Antibody Fv variants against a bacterial Imm33-like domain-containing protein

The site on this bacterial Imm33-like domain-containing protein posed a problem of mixed chemistry. Aromatic and aliphatic side chains lay among acidic residues and an arginine, so a binder had to cover nonpolar surface without burying charges unpaired. All structures and binding outcomes described here were computed, and none was measured.

Target sequence: MTTDQRLIANRFSVDPVPPCEGAEIGVARNVRDDLWPVNGMRHPVTDGVAGWYIWAGETLSNASDFFVPLHVRHLREWCPVVFPYLALPPGWRFLLAPGYEDVWYDGDLLRPGIE

Starting Fv: VH: EVQLVESGGGLVQPGGSLRLSCAASGFSFYLFSMNWVRQAPGKGLEWVGEIENKYNGYTTHYAESVKGRFTISRDDSKNSLYLQMNSLKTEDTAVYYCARLRRFGSFALRDSGPQGPWGQGTTVTVSS VL: DIVMTQTPLSLSVTPGQPASISCKSSQSLLFFGLNLALNWVLQKPGQSPQRLIYEASRRASGVPDRFSGSGSGTDFTLKISRVEAEDVGVYYCMQSLDLPTFGQGTKLEIK

Modelled complex:
């Protein structure tokens, strides 16, 4: 866990859950296109999956190829701005833009979309 | 407080042109797609079109009923949204609203006041 | 385009009684297990529209807790636990997954 990840966890008063560098996350290809805002949400951690889903812009898509798997260690190249936030535990979301930060908890992420 | 204020509505004859403006304040306008929505007298809300933020290339999208006749533009330095309406028809008669409709990463929707991301509207009447 | 269908189109309610409005989309609005793109909008008489519910179930700032949203995927419900006179108006569901589209509206009146 990096110093920046520790600082973010402390700032939002959470027990950090740093992802393993070899774990997979879902990342939209558009994070490489200089699009803002950049969004993240963390689902529960499961077998080799860190739970993060990260995408850019205002566009939502439920296309099956919108998110691609990426190992956490490669995210430094794809979208370095999000790296300090990756130790936020499951259920946390962020939205980042130049001069703008929002970080909040969303318990619906821990309950997959069932009634 | 988030505010959207439309202006430029009026009475115009069929075939005429009109330019609407929307002044935005109280939020980071440059980050959001912006929308025009209209409401004909006694009818429901109808989406007219959208312009995306600069990071998505200011791409525009239009309802089929207005495509080719209406043009949306924005000036982020002035926090302003515009609708140029050409070749107006009587069925374009409506109240026109400027609105922030996209939700995703839509933290800004939680910052909206009781009115939310809608303006008060400006009335366009197309009549001979 | 995603078609949004509301039922009923008109509703007359005795003050203090509950109300329920249904909205159905022509395709799923799920974004990775979440209903991020479903919104409810209220237009009171003589006023511009205002945000009521976002993300299917979250109340906008200043909206009383007697309003609740529920549902998932294609089927969504807005409930008012005890209708008050100030709740009169037209309620619209709206999706923003793709190009925004609105339901036809449900007019709420007091008996």

Numbering is sequential along each chain. Binder residues carry VH or VL, and residues without a prefix belong to the target.

1. The variant VH F104→N / VL F31→I replaced two aromatic rings. VH F104, in CDR-H3, had rested on E58 and L60, and VL F31, in CDR-L1, on M41, W55, L60, S61, F66 and F67. It ranked worse than the starting design. No reliable binding pose emerged. Lost ring packing was a plausible cause, although the edits could not be judged separately.

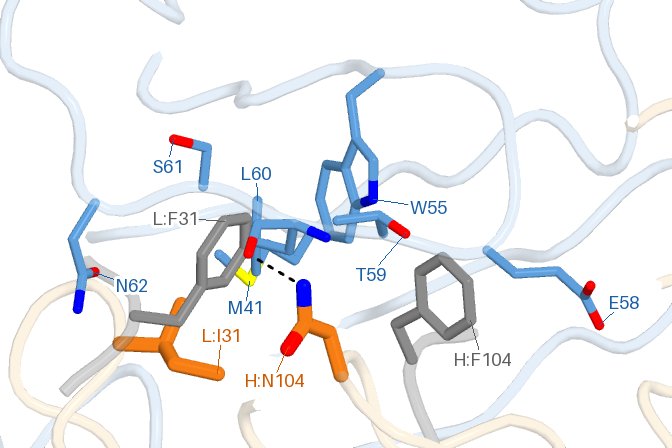
VH F104→N / VL F31→I near M41, W55, E58 and L60, with old side chains in gray, new ones in orange and target residues in blue. Here and below, any dashes link polar atoms that lie close in one sampled model; some don't hold up in repeat predictions, and the text doesn't count them.

2. VL F32→A removed a CDR-L1 ring that had lain against Y53 and F67. Predicted affinity rose sharply, and this became the best design so far. Alanine still touched Y53, and its backbone hydrogen-bonded to H43, while CDR-H3 gained contacts with E58, L95 and D102. The bulky ring had probably kept the loops from settling onto the target.

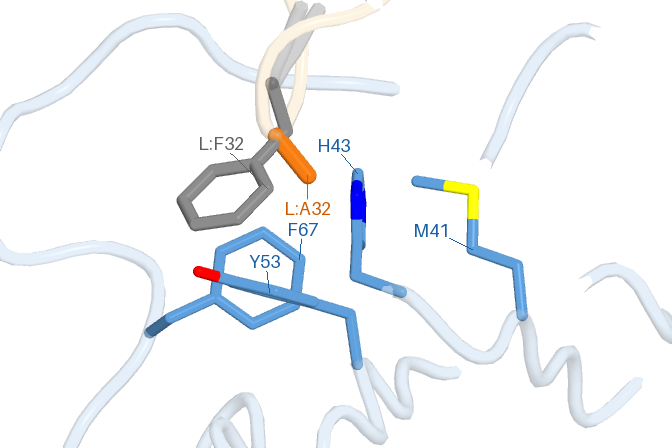
VL F32→A with M41, H43, Y53 and F67.

3. In VH N56→G / VH R102→I, the CDR-H2 asparagine had only grazed L35, W36, G57 and E58, and the CDR-H3 arginine had leaned on E58. The modelled interface deteriorated. Glycine merely brushed L35, isoleucine found no lasting partner, and VH S106 lost its hydrogen bonding to D102. These losses may have outweighed gains that included a salt bridge from VH R110 to D102.

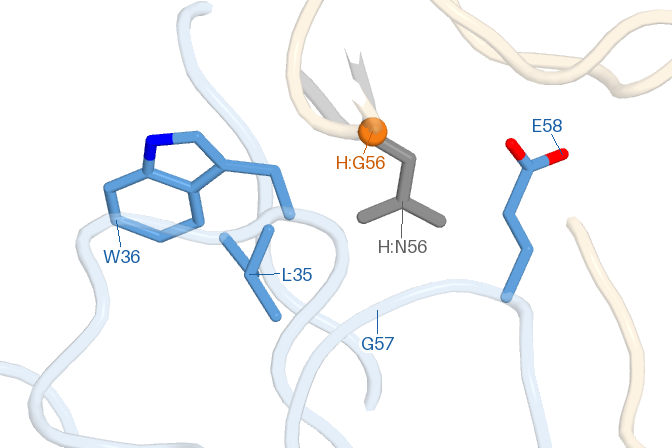
VH N56→G beside L35, W36, G57 and E58.

4. VL F31→Y added a hydroxyl to the ring seated among M41, W55, L60, S61, F66 and F67. The variant ranked far worse and could not be placed on the target with confidence. This largely nonpolar pocket presumably lacked the room or the hydrogen-bond partner that a buried hydroxyl needs.

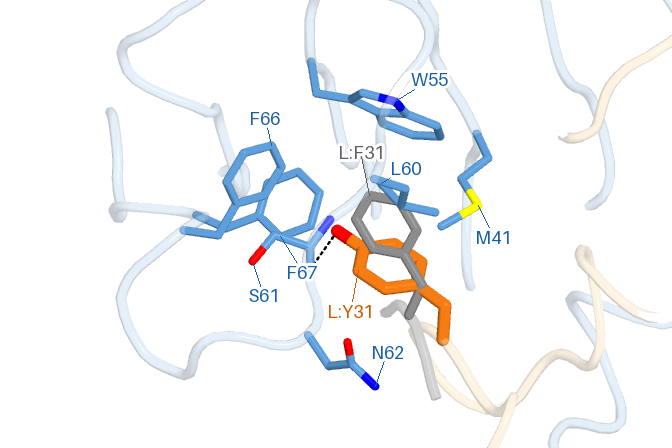
VL F31→Y with M41, W55, L60, F66 and F67.

5. VH S106→L / VL G33→V changed a CDR-H3 serine that had hydrogen-bonded to D102 and touched W104, along with a CDR-L1 glycine that had no persistent contact. Predicted affinity fell steeply. The binder shifted, with leucine meeting L95 and valine meeting Y53. Either the loss of the serine's polar anchor or crowding at the glycine position could have been responsible.

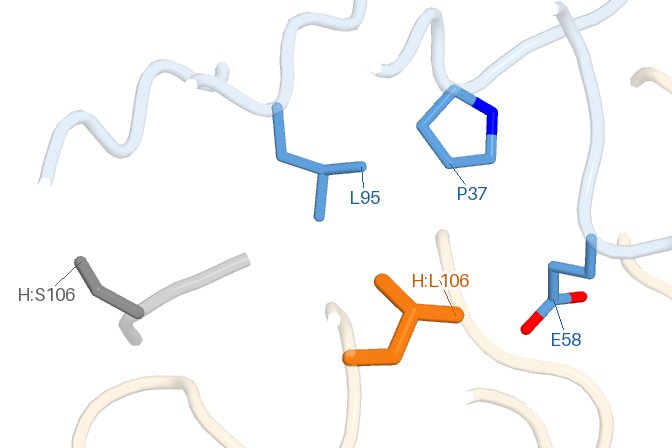
VH S106→L near P37, E58 and L95, with the old binder laid onto the new pose.

6. VL E55→W replaced a CDR-L2 glutamate that had formed a salt bridge with R93 while lying close to the similarly charged D106. The edit was predicted to be severely damaging, and it left the pose uncertain. Exchanging a charge partner for a bulky indole probably cost more than any relief of repulsion returned.

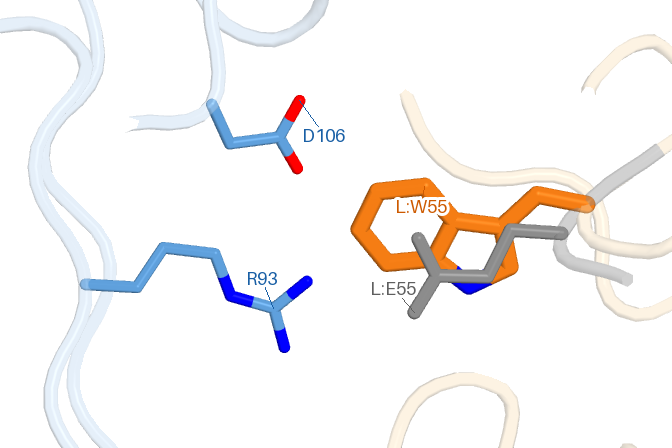
VL E55→W with R93 and D106.

7. VL G33→F put a ring on the CDR-L1 glycine, which had made no stable contact. The modelled interface deteriorated markedly. Phenylalanine reached Y53, but the pose moved and CDR-H3 gave up contacts with E58, L95 and D102. Together with variant 5, this suggested that a large side chain here touched Y53 at the expense of the overall fit.

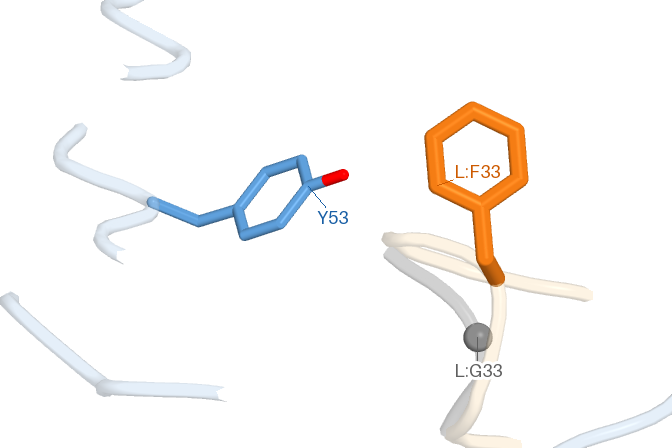
VL G33→F next to Y53.

8. VL A37→W enlarged a CDR-L1 alanine that had been in faint contact with L60. It ranked far below the best design so far. With no dependable pose, the new contacts were unknown, but tryptophan may simply have been too large for the space at the end of this loop.

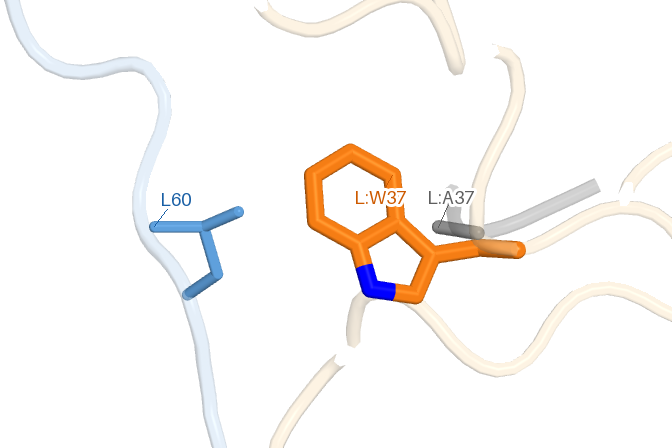
VL A37→W next to L60.

9. VH F104→Y added a hydroxyl to the CDR-H3 ring, which by then rested on L95. The edit was predicted to be tolerated, with no clear gain, and was not kept. Tyrosine retained L95 and also touched E58. Unlike VL F31, this ring apparently had surroundings open or polar enough for a hydroxyl.

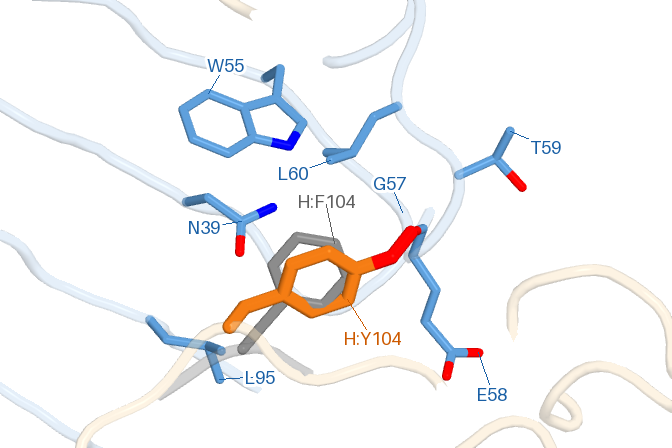
VH F104→Y among N39, W55, E58, L60 and L95.

10. VH L31→V shortened a CDR-H1 residue that had lain against Y100. The modelled interface improved, and the edit was carried forward. Valine contacted P37 and A97 as well as Y100. Nearby, VH S28 and VH F32 also met Y100, and VH Y30 hydrogen-bonded to the G99 backbone. The compact side chain seemed to let the whole loop sit closer.

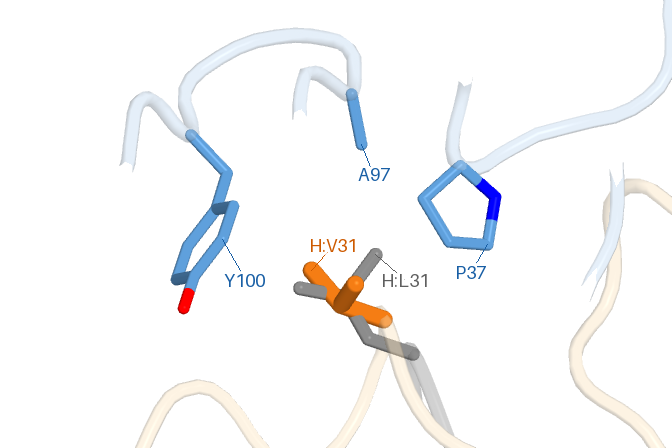
VH L31→V with P37, A97 and Y100.

11. VH R102→A truncated the arginine that had leaned on E58. Predicted affinity was about unchanged, and arginine was retained. Alanine made no lasting contact and VH S106 lost some of its own, but VH R103 took over at E58 and VH R110 reached W104. Neighbouring residues thus appeared able to compensate.

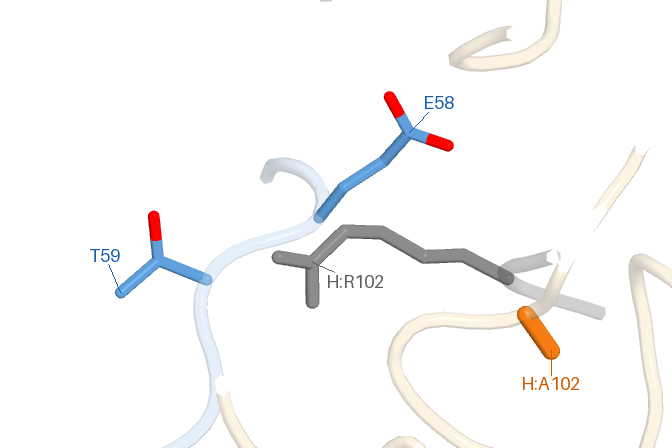
VH R102→A beside E58 and T59.

12. VH R103→F / VH G105→D altered CDR-H3, where the arginine had lacked a regular target partner and the glycine had skimmed D102 and W104. The variant ranked far better and became the best design so far. The contacts did not explain this well: phenylalanine found no regular partner either, and aspartate sat near the like charge of D102, although VH N56 gained a hydrogen bond to the W36 backbone. A change in loop shape was possible, and neither edit could be credited alone.

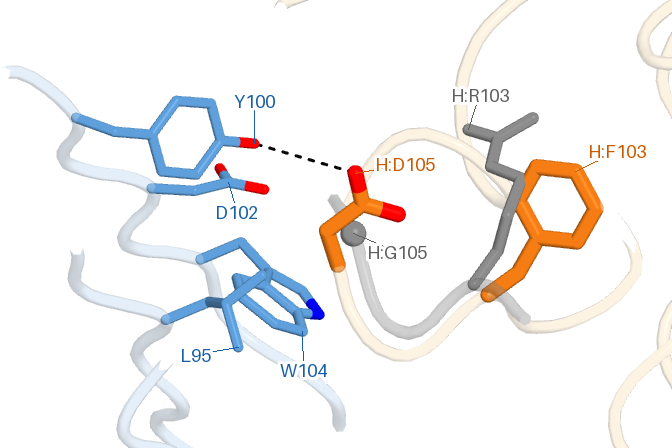
VH R103→F / VH G105→D with L95, Y100, D102 and W104.

13. VL F31→L / VL L36→K exchanged the pocket-filling ring and a CDR-L1 leucine that had touched M41. Predicted affinity fell. The new leucine reached only L60, S61 and N62, and VL L97 lost its hold on L60. Lysine formed salt bridges with D106 and D108 but also approached the positive R93. The added charge pairs probably could not make up for the lost nonpolar packing.

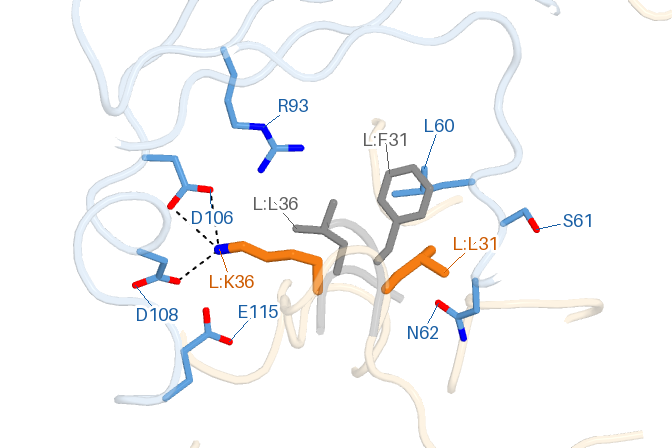
VL F31→L / VL L36→K with L60, S61, N62, R93, D106 and D108.

14. VL A32→G removed the methyl group from the residue that had touched Y53 and bonded to H43 through its backbone. The variant ranked about level, so alanine stayed. Glycine made a backbone hydrogen bond with S61 instead, and VL L34 took over at Y53. Smallness seemed to matter more here than any particular contact.

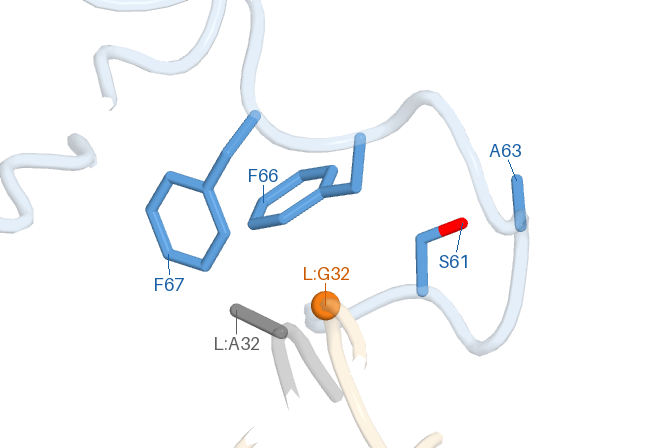
VL A32→G near S61, A63, F66 and F67, with the old binder laid onto the new pose.

15. VH F32→Y modified a CDR-H1 ring that had rested against L95 and Y100. The edit was predicted to be damaging. Tyrosine hydrogen-bonded to Y100 but no longer made the earlier packing contacts, which suggested that the polar bond was a poor trade for close nonpolar contact.

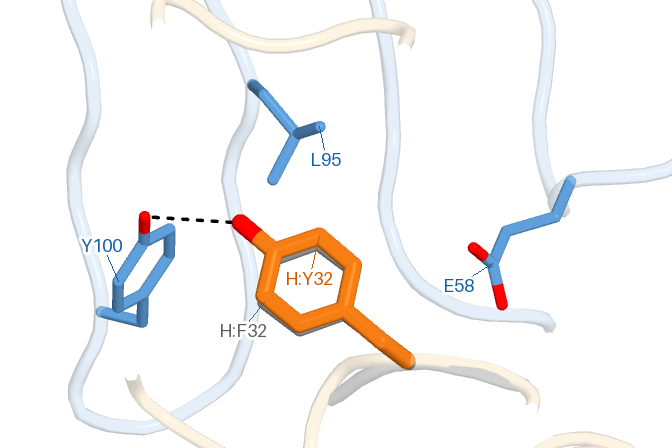
VH F32→Y with E58, L95 and Y100.

16. In VH N56→P / VL R58→K, the asparagine had hydrogen-bonded to the W36 backbone, and the CDR-L2 arginine had paired with D106 and D108. Predicted affinity held roughly steady, and neither edit was adopted. Proline lay against L35, while lysine preserved the salt bridges despite the nearby R93. Keeping a positive charge was probably sufficient at this acidic patch.

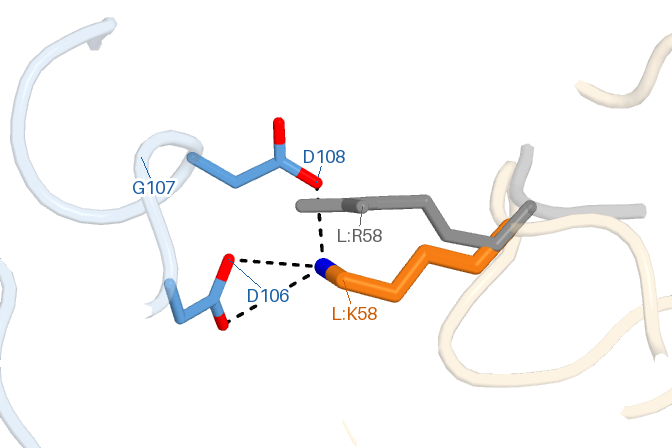
VL R58→K beside D106, G107 and D108.

17. VL F31→G deleted the side chain enclosed by M41, W55, L60, S61, F66 and F67. The variant ranked worse. Glycine made only glancing contact with L60 and S61, and other VL residues lost contacts with Y53, M41 and L60. The ring therefore appeared both to fill the pocket and to position its neighbours.

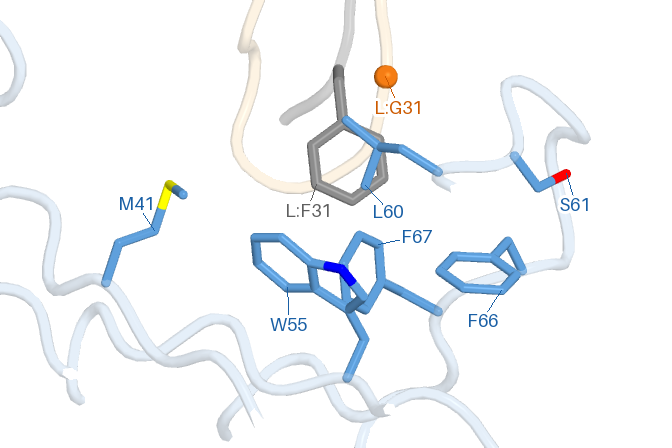
VL F31→G with M41, W55, L60, S61, F66 and F67.

The best design overall was variant 12, which carried VH L31→V / VH R103→F / VH G105→D / VL F32→A. It ranked far better than the start, and its interface was predicted with confidence.

Final Fv: VH: EVQLVESGGGLVQPGGSLRLSCAASGFSFYVFSMNWVRQAPGKGLEWVGEIENKYNGYTTHYAESVKGRFTISRDDSKNSLYLQMNSLKTEDTAVYYCARLRFFDSFALRDSGPQGPWGQGTTVTVSS VL: DIVMTQTPLSLSVTPGQPASISCKSSQSLLFAGLNLALNWVLQKPGQSPQRLIYEASRRASGVPDRFSGSGSGTDFTLKISRVEAEDVGVYYCMQSLDLPTFGQGTKLEIK

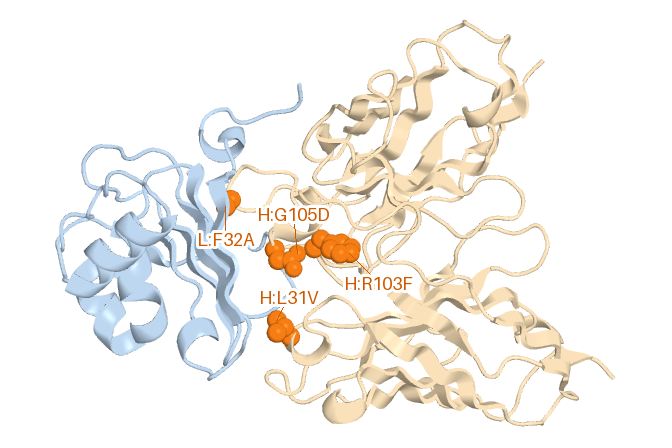
The final complex, with the target in pale blue, the binder in pale orange and the side chains that differ from the start as orange spheres.

The predictions favored a binder anchored by phenylalanine at VL 31, in the pocket lined by M41, W55, L60, F66 and F67. Every variant that replaced it ranked worse. Around that anchor they favored small residues: alanine or glycine at VL 32, glycine at VL 33 and alanine at VL 37. At the charged patch, they favored glutamate at VL 55 opposite R93, and arginine or lysine at VL 58 opposite D106 and D108.

In VH, the preferred residues around Y100 were a compact valine at VH 31 and phenylalanine at VH 32. VH 104 accepted phenylalanine or tyrosine, and VH 102 did not require arginine. VH F103 and VH D105 were favored as a pair, while the case for VH S106 at D102 rested on a variant with two edits. The changes to avoid, by these predictions, were added bulk beside the CDR-L1 anchor, hydroxyls on the rings at VL 31 and VH 32, and a large aromatic group in place of the glutamate facing R93.